# Fitting a nanobody to a DUF6922 protein

A tryptophan in a loop is the landmark of this site on the DUF6922 domain-containing protein from Candidatus Beckwithbacteria.

Target sequence: MIPKHLPKKFYKFFWDTPLEQLNLDTHRRYVAERLLENGNVESVVWLKKTFGKDFIIGIVKTSRSISRKTANFFHNIYNIPKEEILCFQEDFRQKHRQIWID

Starting nanobody: QVQLQESGGGLVQAGGSLRLSCAASGNGVSKYAFGWYRQAPGKERELVAGISSEGITNYADSVKGRFTISRDNAKNTVYLQMNSLKPEDTAVYYCAVHVPRSGYIGEYDAYWGQGTQVTVSS

Structure prediction before any mutation:
């Protein structure tokens, strides 16, 4: 069951978010991306407990908002194949470079 | 439009203190979150400290316990108190305001000040 409110100890990671408008169910992708990128170990443990490991792996695989450093960290922790992670795919990088050049 | 002006930078010896100020102008700026960022030559700009409209703060690990962000909404001013300064704190410090885009959580426009130089000598 998804709690109504973000734990107050994690509010600091959302210092730029209007917390009164934050819904943990509707905005679960945003919450996860922020905590994976900017959170601490405790917040990642909370994410896993709240939404499950498969949800976190799905975010790491598909997010356009986390850094390559963050994706690599979770690739190693969860043994996620690099070819399944969007920000590591050569096709994505080549498509952005090849519009007029290659 | 929101306009930001930083002040308070300068040259200081290691172990010293400085207080940066960010004066904000524009409608409703007390409703927005502010951040202090810094950029050293050849490095990417990084968040140093942030403060929400309600006073919730966040700090980079490298400055925790040494730097304090605060705001005075009556003066529309955000401060960064920097204590126990180290040479690695040398950078241009920028104030930024985060203005949420209507209808989208987590999306905002950032407005930046011109920056103020902080140089910490040993």

Numbering is sequential along each chain and follows no antibody scheme. All structures and binding effects here are computed predictions, not laboratory measurements. Each step mutates the nanobody and is compared with the best design so far, and only improvements are carried forward.

## 1. I56V, G106A, Y108F

What follows from I56V in CDR2 with G106A and Y108F in CDR3?

The variant is predicted to bind more weakly. Ile56 originally rests against the target's Tyr11, while Gly106 and Tyr108 graze its Tyr30 and Asp16. Valine may reach Tyr11 less well, but no reliable structure emerges to separate the mutations.

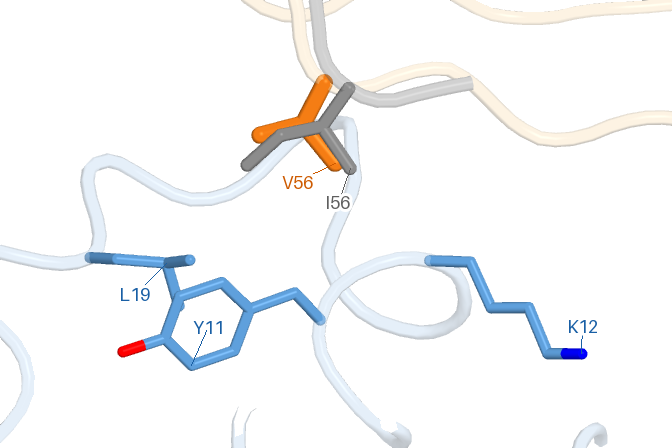
I56V is shown with the old side chain gray, the new one orange, and target Tyr11, Lys12 and Leu19 blue. Each close-up shows one of several predicted models, with close polar atoms joined by dashes; the text follows the consensus of the predictions, so the two can differ.

## 2. N58Y, H98F, I105Y

How do three aromatic mutations, N58Y, H98F and I105Y, fare?

By the model, binding becomes less likely. Tyr58 adds contact with the target's Phe13, and Tyr105 hydrogen-bonds to its Gln21 backbone while trading Pro18 for Leu22. Phe98 loses the target's Asp16, which may prefer polar histidine.

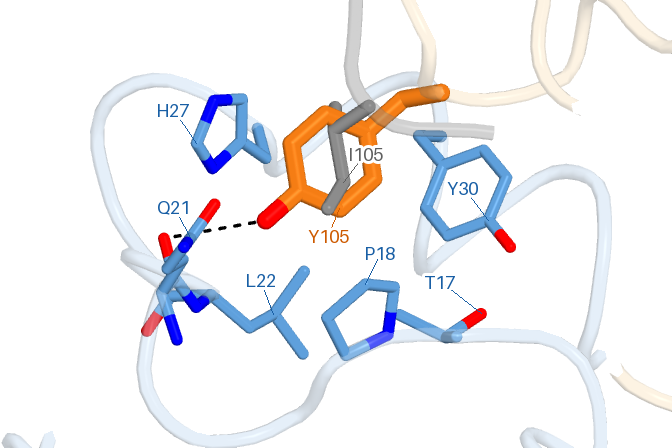
I105Y appears among target Thr17, Pro18, Gln21, Leu22, His27 and Tyr30.

## 3. G50L, S52T

What do G50L and S52T do in CDR2?

Predicted binding is far weaker. Ser52 lies against the target's Trp15, which Gly50 just brushes. Larger side chains may crowd that ring, although the model cannot place the variant reliably.

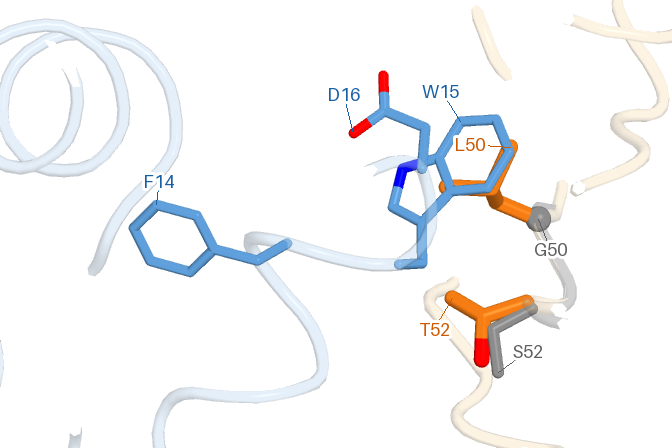
S52T and G50L are laid onto the earlier pose beside target Phe14, Trp15 and Asp16.

## 4. G106Y

Does G106Y in CDR3 change the prediction?

The variant is about as likely to bind, by the model, so Gly106 stays. Tyr106 settles against the target's Tyr30 and Ile56 gains its Lys12, but the binder's Ile105 loses Tyr30. These shifts may cancel out.

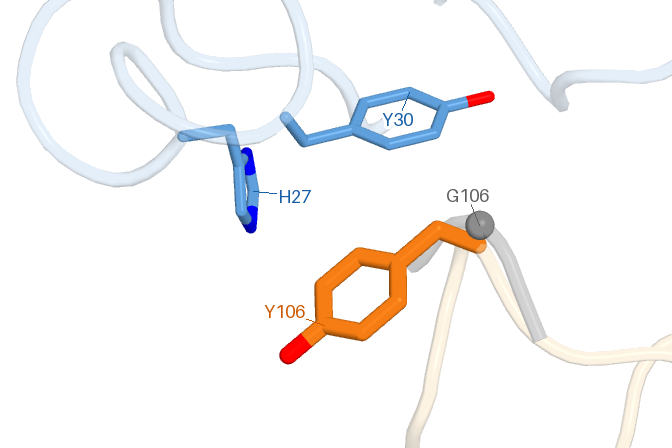
G106Y is drawn with target His27 and Tyr30.

## 5. A33L, I56V

What happens when A33L in CDR1 accompanies I56V?

This design is predicted to bind far more weakly, with no dependable pose. Ala33 sits against the target's Trp15 and Asp16, where leucine may not fit. Shortening Ile56 beside the target's Tyr11 could also contribute.

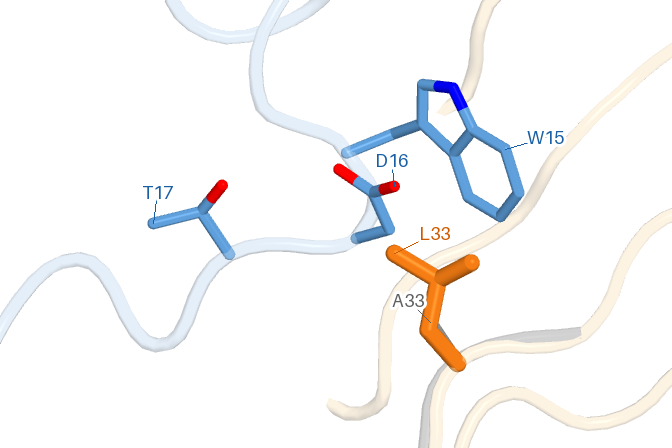
A33L is overlaid on the earlier pose near target Trp15, Asp16 and Thr17.

## 6. I105T

How does CDR3 respond to I105T?

The model expects weaker binding and leaves the complex uncertain. Ile105 spans the target's Thr17, Pro18, Gln21, His27 and Tyr30. Smaller, more polar threonine probably covers this ring-lined patch less well.

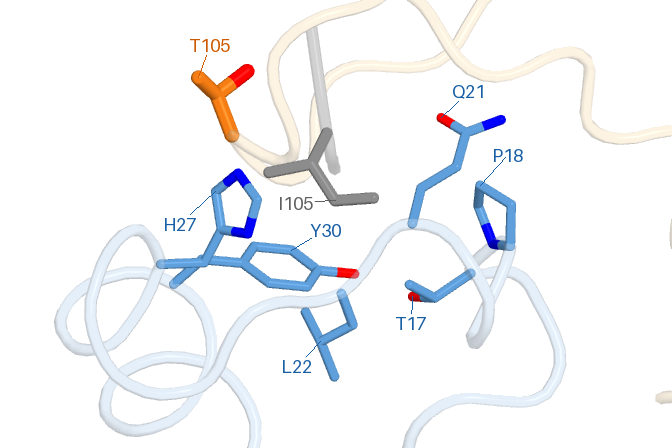
I105T is placed on the earlier pose amid target residues including Pro18, His27 and Tyr30.

## 7. G28N

What is the effect of G28N in CDR1?

Predicted binding is essentially unchanged, and the mutation is dropped. Neither glycine nor asparagine touches the target consistently here, which may explain why.

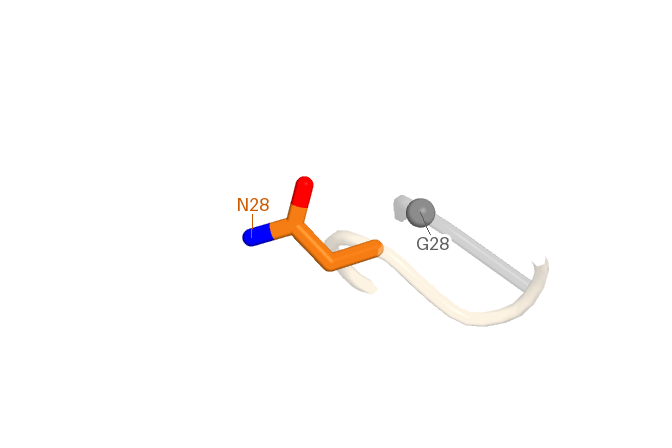
G28N is shown with no target residue close enough to draw.

## 8. I105R, Y108F

Where do I105R and Y108F lead?

The variant is less likely to bind, by the model, and its placement is unreliable. Charged arginine may suit the target's Pro18 and Tyr30 less well than isoleucine does. The binder also loses the hydroxyl of Tyr108, so the cause remains open.

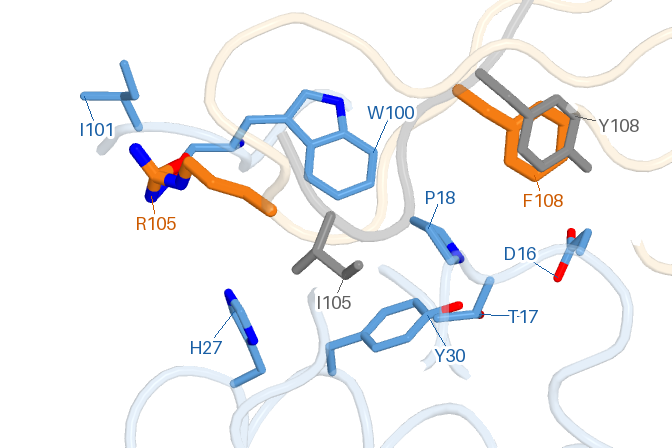
I105R and Y108F appear with target residues including Asp16, Pro18, His27 and Tyr30.

## 9. G50V, E54Q, G106Q

What comes of combining G50V, E54Q and G106Q?

Far weaker binding is predicted, without a trustworthy structure. Gln54 removes a negative charge near the target's Glu20, which should ease repulsion. Any benefit is outweighed, perhaps because Val50 crowds the target's Trp15.

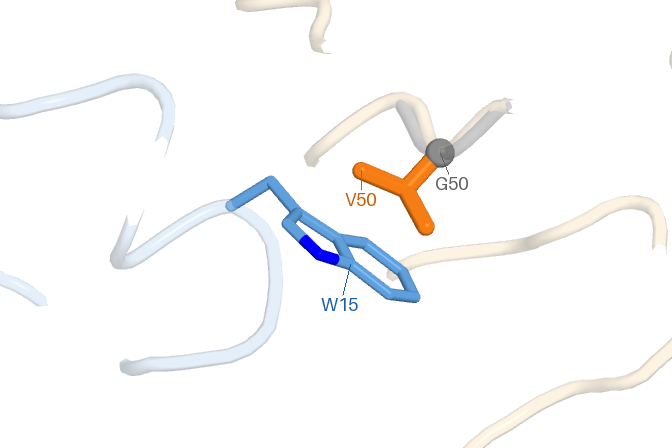
G50V is superimposed on the earlier pose beside target Trp15.

## 10. Y108S, A110L

What do Y108S and A110L do in CDR3?

The nanobody is predicted to bind more tightly, and both mutations are kept. Ser108 only grazes the target's Asp16, as tyrosine does, and position 110 still makes no lasting contact. However, the binder's Pro100 now meets the target's Pro18, suggesting an indirect effect on the shape of CDR3.

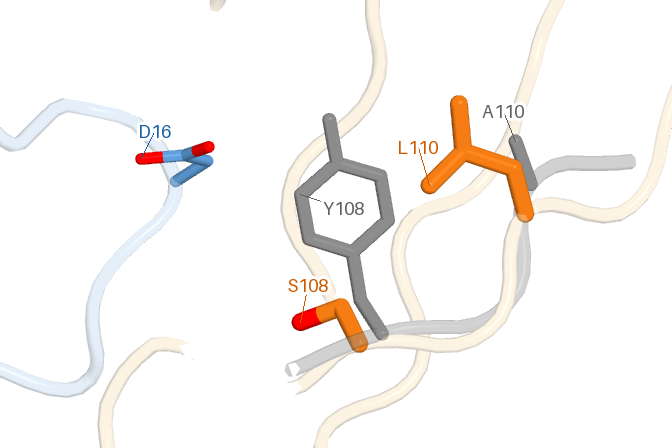
Y108S and A110L are drawn with target Asp16.

## 11. T57A, N58D, E107R

How do T57A and N58D in CDR2 fare with E107R in CDR3?

Binding is more likely, by the model, making this the best design so far. Asp58 gives up the target's Trp15 but stays against its Lys12, where a negative charge plausibly helps. Position 57 still only brushes that lysine, and position 107 has no consistent contact. No single mutation can be credited.

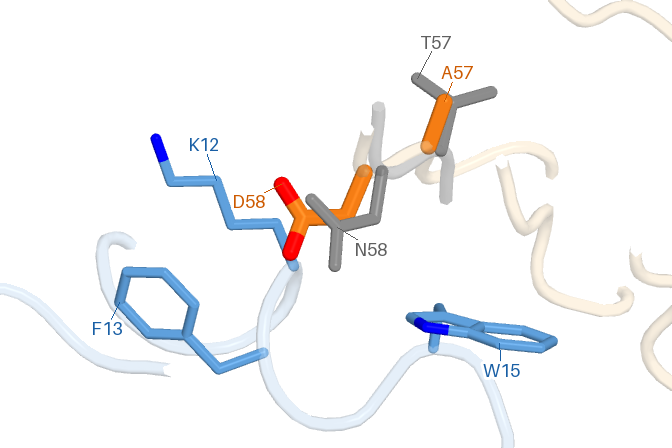
N58D and T57A appear beside target Lys12, Phe13 and Trp15.

## 12. I56W

Does I56W in CDR2 change the prediction?

The model expects tighter binding, so Trp56 is carried forward. By now Ile56 touches both Tyr11 and Lys12 of the target, whereas tryptophan rests on Tyr11 alone. Its broad aromatic surface may fit the tyrosine better.

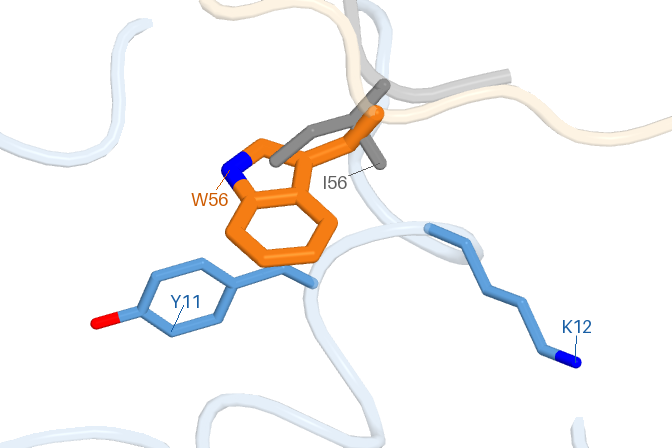
I56W is shown with target Tyr11 and Lys12.

## 13. F34V, A57I

What follows from F34V in CDR1 with A57I?

The variant is predicted to bind about equally well, and neither mutation is kept. Before and after, positions 34 and 57 merely skim the target's Trp15 and Lys12 respectively, so their size may matter little.

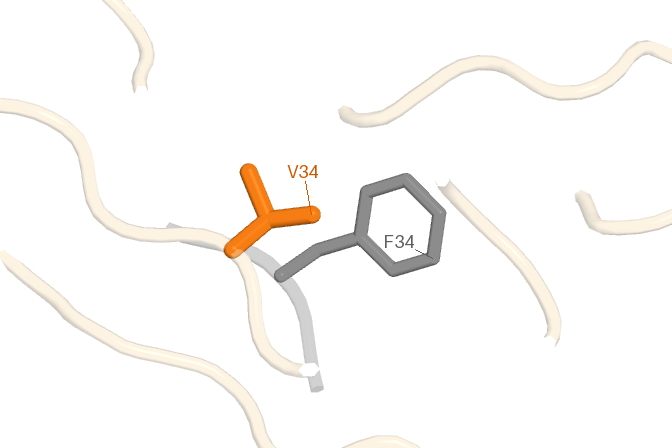
F34V is shown without target residues, none being near enough to draw.

## 14. S52A, D58S, S108N

What happens with S52A, D58S and S108N together?

By the model, this design is less likely to bind. Ala52 keeps the target's Trp15, Asn108 hydrogen-bonds to its Asp16 backbone, and Trp56 gains its Leu19. Position 58, however, leaves the target's Lys12 for Trp15, and the lost charge attraction may outweigh those gains.

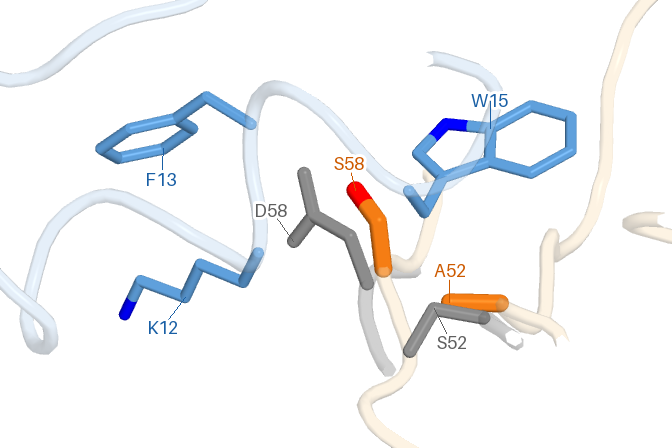
D58S and S52A are drawn with target Lys12, Phe13 and Trp15.

## 15. A33T, I51L, S52E

Where do A33T, I51L and S52E lead?

Predicted binding weakens sharply, and no convincing complex forms. Ala33 and Ser52 both lie against the target's Trp15, with Ile51 at its fringe. Branched threonine and long, charged glutamate may be hard to accommodate beside the ring.

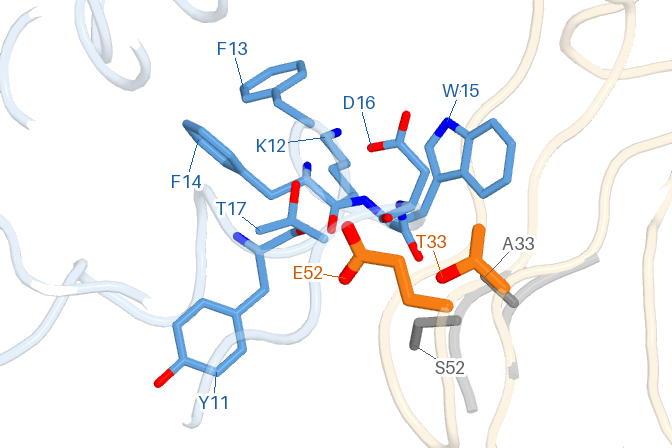
S52E and A33T are laid onto the earlier pose alongside target Tyr11 through Thr17.

## 16. I51L, S108G

What is the effect of I51L with S108G?

The nanobody is predicted to bind far more weakly. Position 51 still just brushes the target's Trp15, while position 108 loses its light touch on target Asp16. The binder's Arg107 gains that aspartate, but its Pro100 loses the target's Pro18. Glycine may loosen CDR3, though these contacts hardly explain so large a drop.

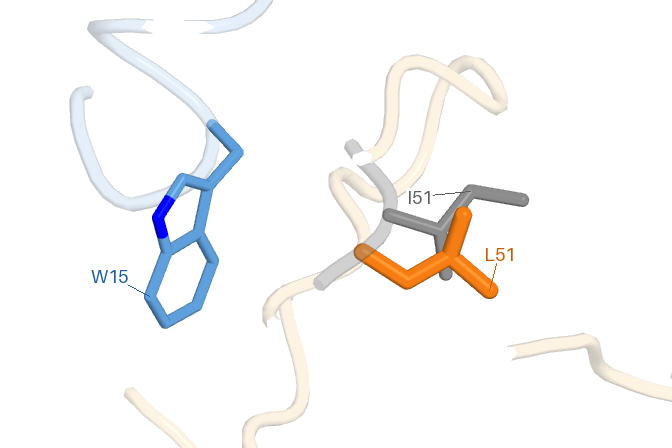
I51L appears beside target Trp15.

## 17. G50Y, S52Y, A57D

How does CDR2 respond to G50Y, S52Y and A57D?

Binding is far less likely, by the model, with no reliable arrangement. Two tyrosines replace small residues beside the target's Trp15 and probably take up its space. Any attraction between Asp57 and the target's Lys12 fails to compensate.

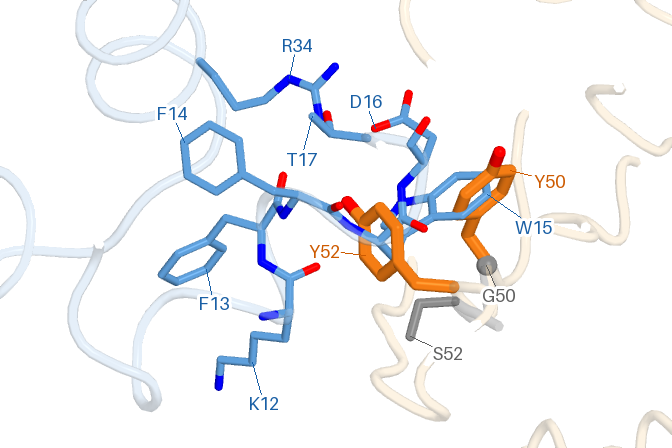
S52Y and G50Y are overlaid on the earlier pose with target Lys12 through Thr17 and Arg34.

## What this target wants

The best design comes from step 12. It carries I56W, T57A, N58D, E107R, Y108S and A110L, and is predicted to bind far more tightly than the start, with a confidently modelled interface.

Final sequence: QVQLQESGGGLVQAGGSLRLSCAASGNGVSKYAFGWYRQAPGKERELVAGISSEGWADYADSVKGRFTISRDNAKNTVYLQMNSLKPEDTAVYYCAVHVPRSGYIGRSDLYWGQGTQVTVSS

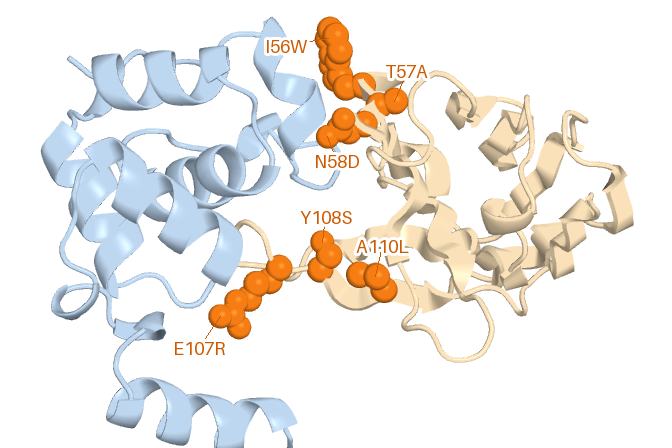
The final complex shows the target in pale blue and the binder in pale orange, with side chains changed from the start as orange spheres.

The predictions favor leaving room for the target's Trp15, which is held by the binder's Ala33, Ser52, His98 and framework Leu47. Keeping positions 33, 50 and 52 small looks safest: every variant enlarging one is predicted to bind far more weakly, although each carries several mutations.

Around that center, the model prefers aromatic Trp56 against the target's Tyr11, and hydrophobic Ile105 on its Pro18 and Tyr30 patch. Less directly, it supports acidic Asp58 beside the target's Lys12, polar His98 beside its Asp16, and the Ser108 and Leu110 pair, with which Pro100 reaches its Pro18.

The predictions discourage threonine at binder position 105, while arginine and tyrosine there fare poorly in combinations. They also caution against chasing contacts, since variants with a new hydrogen bond can still be predicted to bind more weakly.